User: The target is a type I restriction modification DNA specificity domain-containing protein from Moraxellaceae.

Target sequence: MQLKDLAKIFVGLNKKFINQGDTLITVRQLTAQNFTDLGTLEIDDNPDSLVAISPEVFTTQQLQVGDVLLVARGFNMRSVIVRAQDMGDIPLVVGVNCFILRAKPNLLLPEVLVSLLNSEYGQAWLATHNRATVTATISVGRLKKWQIDVPSQENQQKLADFFWQNIATLQALNQLMQQHQRTASAVFHTLMPQGSHHDQ

Starting antibody Fv, with heavy (HC) and light (LC) chains each numbered sequentially: VH: EVQLVESGGGLVQPGRSLRLSCAASGFKLNLYRMHWARQVPGKGLEWVSGILGNNGYIEYADSVKGRFAMSRDNAKNSLYLEMNSLRTEDTALYYCAKVSVLLTQNKYYYSIVWGQGTTVTVSS VL: DIQMTQSPSSLSASVGDRVTITCRASQSIKKRLSWYQQKPGKAPKLLINSATNLASGVPPWFSGSGSGTDFTLTISSLQPEDFATYYCQQRRTGRTTFGQGTKVEIK

Modelled complex:
């Protein structure tokens, strides 16, 4: 099946729509800087990412739980999934350098889509089908025509369960690694001469 | 002026159903995140459910999941809570709340508006 | 779900006293914490958003601090009108949860 038959594909928010109109809705505009290597979002509270858009733009651009976001430019075309836990009080949109891929119900699980895009196979496909002049880009039209062998519903569910388990495991390993780094720093501080220490 | 008015509370027997309403004025309800919260008299606040603006994604507290259904009617500018299989521990004052963020000159102002609440009593 | 633990459950203080109330999250919520004041028979009133930002019309003797898992509401000089119950609320996720509350009694 072609990707266009499995998901709706949009371009993110263009800056020309910001501050346009009489009634405005405040949203947080995400960029590739919010994409983690685990396939998830990391959202900070930086007020510089807040923008105001019309209700009409809001209804078309608002991210939903299960949306898959793809960086459409550059050599690192990574993707992430929007989670329920990412949905704070401020609605989310994504910038124009990203595509929003919204899997169609009962055809494709969003976890399978993000896993495919971030897989070695998906990354090789994106690398082969980009337009590399100064900055690599992928066209919406070519992305829509991507032929995908859709797993059974049972195997899609297994892939989705593994996706979430893998994220939890990798996050725990990263926290452990950071704890070891802090311990090493603390040992150095404790063992250095007193002249190297600041008061508390 | 932004106002929220809850209604539909009352006395009901365990195992029965009740529907709460929250009428909104001064804003288009479907554009904003909305919540239901409750408070047992003399006890703390408990979040019950929330709905996203526009797309209408809904989440429920574990204590009510499967029994309560939140919805909205854009034409009536109203929020609803269908409460089924009611228990005595559901006895509380129920509030609806609106969340909004205003952005002016790169400063933002967070606000939340609560209604006055509507009382639900579940007893034999 | 993110559990919020408030301390103390209640306290008694005199007008002019400095009062501190703490709130601990079971996991990091960054600065996504709100403080509310609730008086008997009234809806909750927002005091502080984003851990530290006073809401509009809130008296200057209220302040908030903290980030991550540990948060504090401070009343620098307790006034007679500050008799109330105070709640923290995490807003990191859409499954927003409250602390159990802290009742502040005058005298």
């Amino acid at each position: 099946m072609q990707l266009k038959d499995l998901a709706k594909i949009f371009v993110g928010l263009n800056k020309k729509f910001i501050n346009q109109g009489d009634t405005l809705i405040t949203v947080r505009q995400l960029t590739a800087q919010n994409f983690t290597d685990l396939g998830t979002l990391e959202i900070d509270d930086n007020p510089d990412s807040l923008v105001a858009i019309s209700p009409e733009v809001f209804t078309t651009q608002q991210l939903q739980v299960g949306d898959v976001l793809l960086v459409a430019r550059g050599f690192n075309m990574r993707s992430v999934i929007v989670r329920a836990q990412d949905m704070g009080d401020i609605p989310l949109v994504v910038g124009v350098n990203c595509f929003i891929l919204r899997a169609k119900p009962n055809l494709l699980l969003p976890e399978v889509l993000v896993s495919l895009l971030n897989s070695e196979y998906g990354q090789a496909w994106l690398a082969t089908h980009n337009r590399a002049t100064v900055t690599a880009t992928i066209s919406v039209g070519r992305l829509k025509k991507w032929q995908i062998d859709v797993p059974s519903q049972e195997n899609q569910q297994k892939l989705a369960d593994f996706f979430w388990q893998n994220i939890a495991t990798l996050q725990a390993l990263n926290q452990l690694m950071q704890q070891h780094q802090r311990t090493a720093s603390a040992v150095f501080h404790t063992l250095m001469p007193q002249g190297s220490h600041h008061d508390q | 002026e932004v106002q929220l008015v809850e209604s539909g509370g009352g006395l009901v027997q365990p195992g029965r159903s009740l529907r709460l309403s929250c009428a909104a004025s001064g804003f288009k309800l479907n554009l904003y995140r909305m919540h239901w919260a409750r408070q047992v008299p003399g006890k703390g606040l408990e979040w019950v459910s929330g709905i996203l603006g526009n797309n209408g994604y809904i989440e429920y507290a574990d204590s009510v999941k499967g029994r309560f259904a939140m919805s909205r009617d854009n034409a009536k500018n109203s929020l609803y809570l269908e409460m089924n299989s009611l228990r005595t521990e559901d006895t509380a004052l129920y509030y609806c709340a609106k969340v909004s963020v205003l952005l002016t000159q790169n400063k933002y102002y967070y606000s939340i508006v609560w209604g006055q609440g509507t009382t639900v009593t579940v007893s034999s | 779900d993110i559990q919020m633990t408030q301390s103390p459950s209640s306290l008694s203080a005199s007008v002019g006293d400095r009062v501190t109330i703490t709130c601990r999250a079971s996991q990091s919520i960054k600065k996504r914490l709100s403080w509310y004041q609730q008086k008997p028979g009234k809806a909750p009133k927002l005091l502080i958003n984003s851990a530290t930002n006073l809401a509009s019309g809130v008296p200057p003797w209220f302040s908030g601090s903290g980030s991550g898992t540990d948060f504090t509401l401070t009343i620098s000089s307790l006034q007679p009108e500050d008799f109330a119950t105070y709640y923290c609320q995490q807003r990191r996720t859409g499954r927003t949860t409250f602390g159990q509350g802290t009742k502040v009694e005058i005298k």

Model: All structures and outcomes here are computed predictions, with no binding measurements behind them.

User: Is the binder worse after HC Y57M, HC L103Y and LC K30L?

Model: Yes, predicted binding is far worse. HC L103 lies against target T26, L50 and V51, with a backbone hydrogen bond to T26; tyrosine keeps only L50. LC K30L gives up a salt bridge to target E42 and a hydrogen bond to the I43 backbone. HC M57 preserves the tyrosine's contacts, so the other two mutations are likelier culprits.

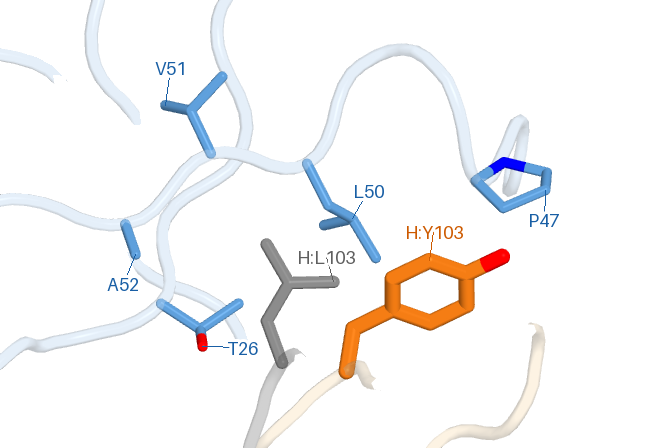
HC L103Y near target T26, L50 and V51, with the old side chain gray, the new one orange and target residues blue. These views use one predicted model apiece and draw its polar contacts as dashes; the text goes by what most predictions agree on, which may be fewer bonds.

User: Would HC G53A with HC V99L compromise the hold on the target?

Model: Unlikely; the modelled hold tightens, and both carry forward. In CDR-H2, A53 keeps its backbone hydrogen bond to target Q62 and adds a methyl against F58, which HC N54 stops touching. In CDR-H3, L99 meets target D89 as valine did. Slightly larger side chains may fill spare room, though neither is tested alone.

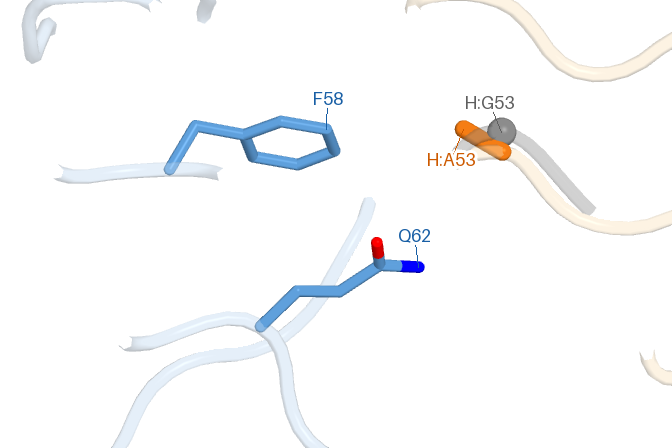
HC G53A beside target F58 and Q62.

User: How would you rate HC R33K, HC N54S and LC R91H?

Model: Very harmful, the predictions suggest. HC R33 hydrogen-bonds to the backbone of target M87 and G88; lysine keeps only G88, while adding a salt bridge to D89. The shorter HC S54 loses asparagine's hydrogen bonds to target T59 and Q62. LC H91 trades a salt bridge to target D89 for a hydrogen bond. Weakening several polar anchors together probably explains the drop.

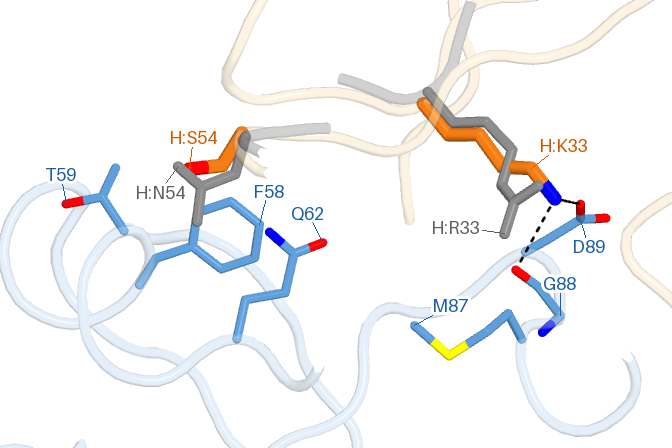
HC R33K and HC N54S with target T59, Q62, M87, G88 and D89.

User: Suppose HC L31I and HC R33K go in. What happens to binding?

Model: It is expected to weaken. In CDR-H1, I31 touches target I25 and P55 just as leucine does. HC K33 again exchanges the bond to target M87 for a D89 salt bridge. Lysine may be a poor substitute for arginine's broad hydrogen-bonding tip, or isoleucine's branching may fit less well.

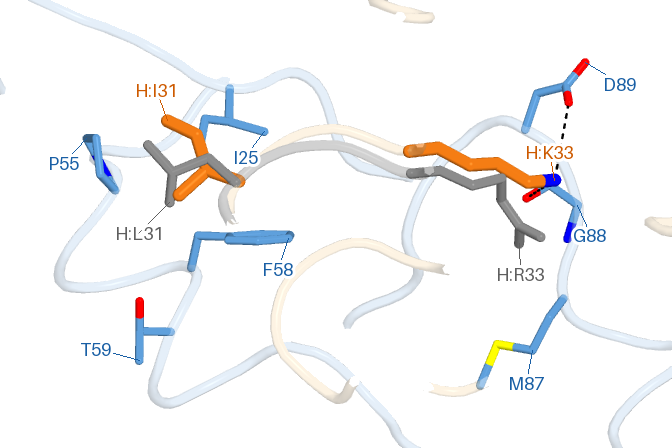
HC L31I and HC R33K with target I25, P55, M87, G88 and D89.

User: Is the variant with HC L31Y, HC Y110H and LC T93Q a stronger binder?

Model: No, it is predicted to be weaker. HC Y31 adds target F58 to its contacts with I25 and P55, HC H110 gains a hydrogen bond to target D89, and LC Q93 stays against target Q85. These apparent gains leave the decline unexplained.

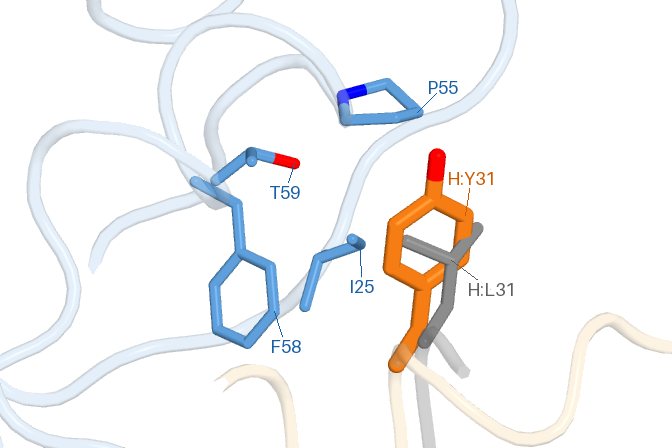
HC L31Y beside target I25, P55 and F58.

User: Where does a candidate with HC R33K, LC R92P and LC T93G land relative to the best design so far?

Model: Below it in the predictions. HC K33 loses the bond to target M87, this time with no salt bridge in return. LC G93 gives up packing against target Q85. LC position 92 only grazes the target with either residue, although proline could constrain CDR-L3.

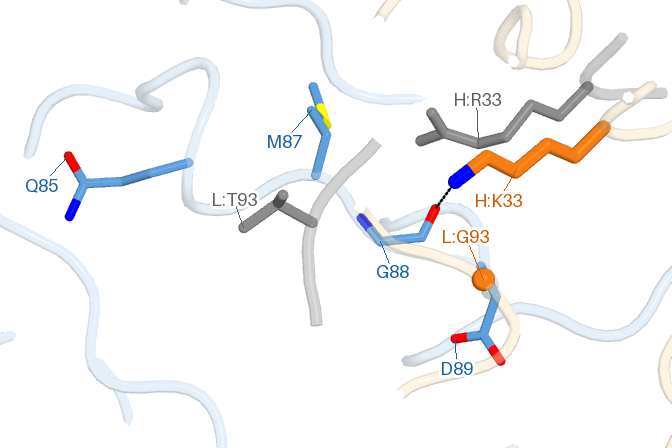
HC R33K and LC T93G near target Q85, M87, G88 and D89.

User: Does the binder do worse with HC L99H and LC R32L?

Model: Yes, computed binding is worse. LC L32 still touches target D45 but cannot form arginine's salt bridge. HC H99 adds a hydrogen bond to target D89, while HC V101 loses its backbone bond to target T26. The missing salt bridge may matter more than relieving the repulsion between LC R32 and target R28.

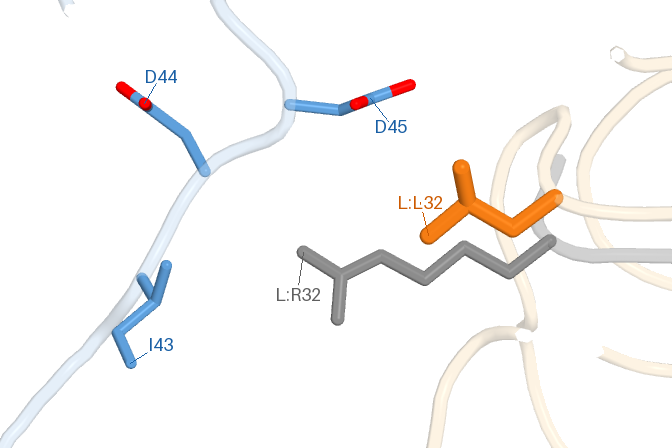
LC R32L beside target I43, D44 and D45.

User: Would HC Y110M and LC G94A loosen the binder's grip?

Model: Yes, the predicted grip loosens. HC M110 still rests against target D89, and LC A94 keeps the backbone-to-backbone hydrogen bond with target M87. The contacts reveal no cause, though methionine lacks tyrosine's rigid ring and polar hydroxyl.

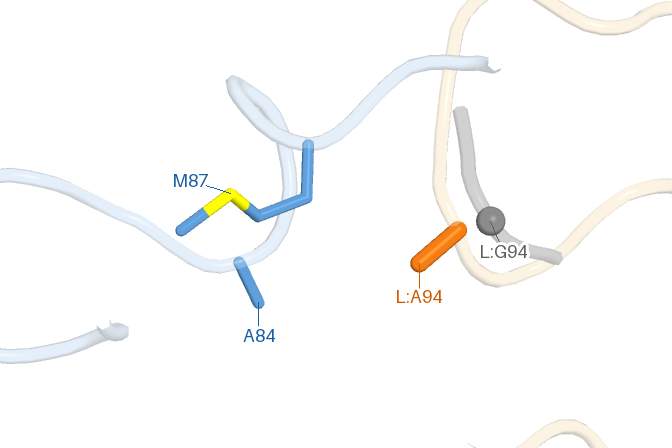
LC G94A near target A84 and M87.

User: How do HC V101L and LC R91K rate as modifications?

Model: Harmful, going by the predictions. HC L101 retains valine's contacts with target T26 and I90 and also reaches L50. LC K91 preserves the salt bridge to target D89. With those contacts intact, a subtler mismatch in shape or hydrogen-bond geometry is only a guess.

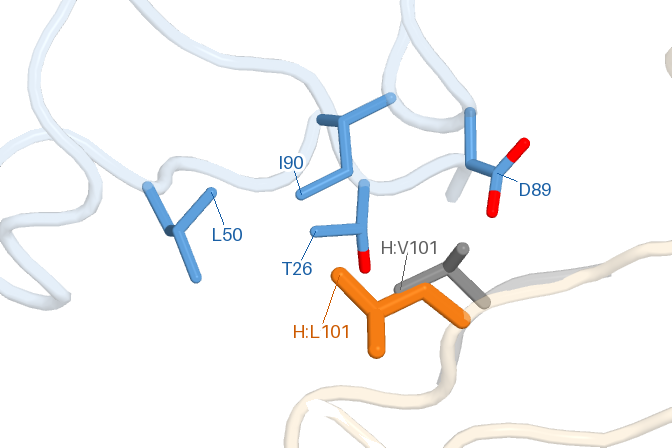
HC V101L among target T26, L50 and I90.

User: What happens if HC L52Q, HC Y57F and LC K30R are introduced?

Model: Predicted binding improves, and all three join the best design so far. Their partners are unchanged: HC Q52 meets target M87, HC F57 meets V65 and A84, and LC R30 bonds to the I43 backbone. Phenylalanine plausibly suits that nonpolar patch, but the contacts single out no mutation. Elsewhere, HC Y32 gains contact with target I25, and HC R33 loses its bond to M87, suggesting that bond is dispensable.

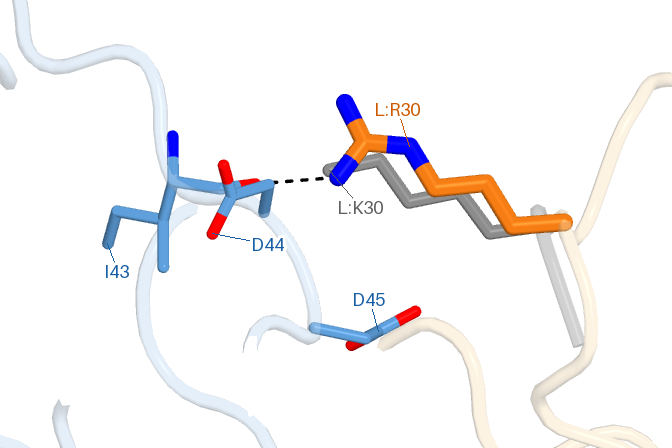
LC K30R near target I43, D44 and D45.

User: Do HC R33I, LC R91S and LC T93F make a stronger binder?

Model: No, a weaker one as modelled. HC I33 touches target D89 but loses the hydrogen bond to G88. LC S91 replaces the D89 salt bridge with a hydrogen bond, and LC F93 makes little contact. Removing two positive charges near that aspartate is the likely cost.

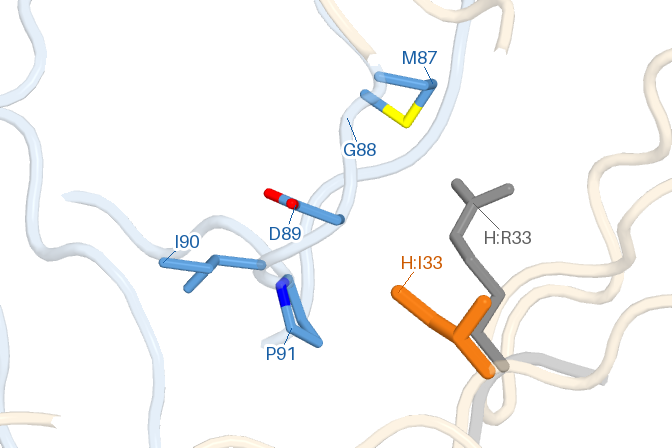
HC R33I beside target G88, D89 and I90.

User: Where do HC L31V, LC R32K and LC G94L leave the design?

Model: Far below the best design so far in predicted binding. The complex cannot be placed reliably, so the new contacts are unknown. The original residues engage three separate patches: HC L31 at target I25 and P55, LC R32 at D45, and LC G94 at M87. Any of them could be responsible.

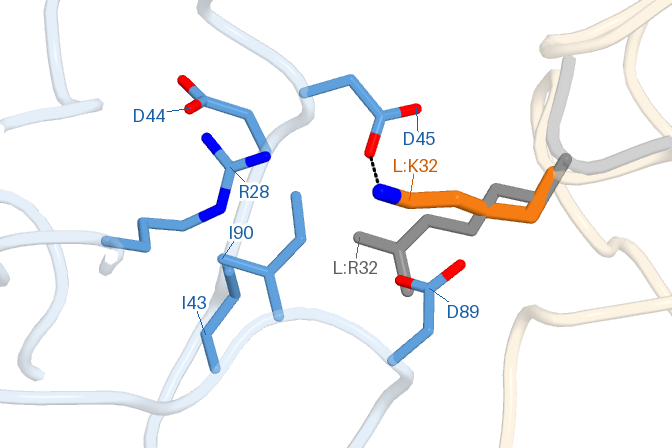
LC R32K with target R28, I43, D44 and D45.

User: Is binding worse after HC N55Q and LC T93G?

Model: No, it is predicted to be about the same, and neither is kept. Like asparagine, HC Q55 hydrogen-bonds to target Q62 and the L63 backbone and touches Q64, so either amide seems to serve. LC T93 makes so little contact by now that removing its side chain probably costs little.

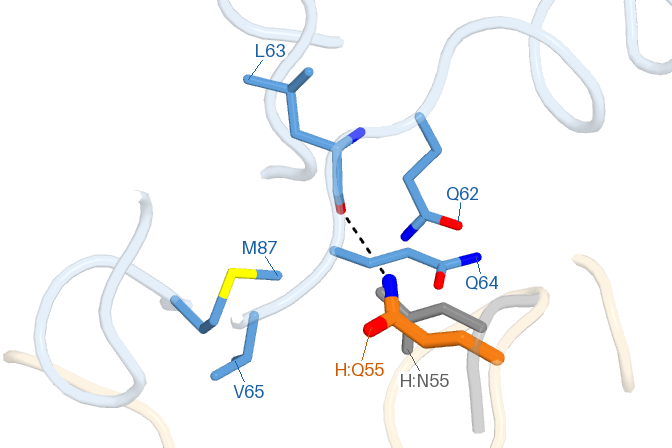
HC N55Q beside target Q62, L63 and Q64.

User: Would LC T93G with LC G94P compromise the hold?

Model: Unlikely; the computed hold tightens, and both are kept. Proline has no backbone NH, and the hydrogen bond to target M87 disappears, but its ring nestles against A84, Q85 and M87. HC R33 also gains a salt bridge to target D89, and HC Q52 a bond to the G88 backbone. LC G93 remains peripheral, so proline's packing is a plausible contributor, perhaps helped by the flexible glycine beside it.

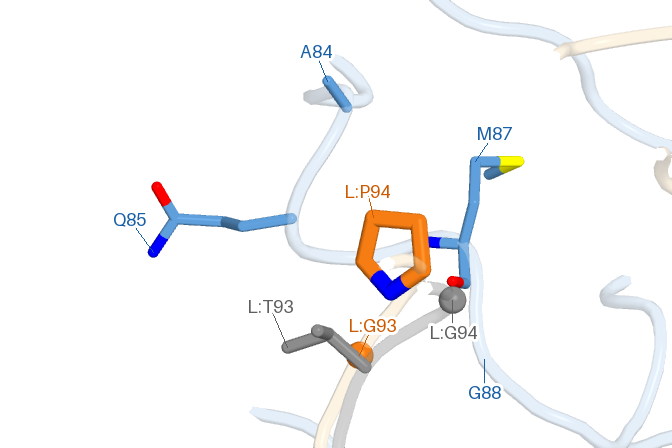
LC T93G and LC G94P with target A84, Q85, M87 and G88.

User: Which design is best overall, and what does this target want?

Model: That last candidate is best, predicted to bind far better than the start, with a confidently modelled interface. It carries HC L52Q, G53A, Y57F and V99L, plus LC K30R, T93G and G94P.

Final sequence: VH: EVQLVESGGGLVQPGRSLRLSCAASGFKLNLYRMHWARQVPGKGLEWVSGIQANNGFIEYADSVKGRFAMSRDNAKNSLYLEMNSLRTEDTALYYCAKLSVLLTQNKYYYSIVWGQGTTVTVSS VL: DIQMTQSPSSLSASVGDRVTITCRASQSIRKRLSWYQQKPGKAPKLLINSATNLASGVPPWFSGSGSGTDFTLTISSLQPEDFATYYCQQRRGPRTTFGQGTKVEIK

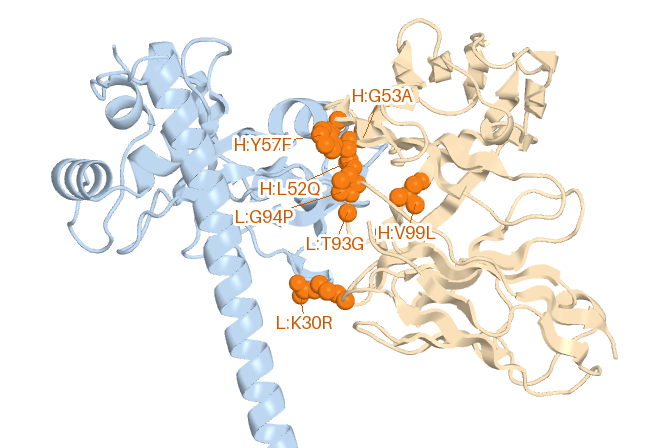
The whole final complex, target pale blue and binder pale orange, with side chains that differ from the start as orange spheres.

The predictions favor positive charge at the target's aspartates: arginines at HC 33 and LC 91 for D89, with HC Y110 alongside, and at LC 32 for D45. A basic residue at LC 30 bonds to the target's I43 backbone. Amides at HC 54 and 55 suit target T59, Q62 and L63, while HC Q52 reaches G88.

Nonpolar packing carries the rest: HC L31 and A53 around target F58, HC V101 and L103 around T26 and L50, HC L99 against D89, and HC F57 and LC P94 around A84 and M87.

The predictions argue against removing those arginines, even for lysine, shortening HC N54, or enlarging HC 101 and 103. Because every candidate combines mutations, these preferences are inferences about individual positions.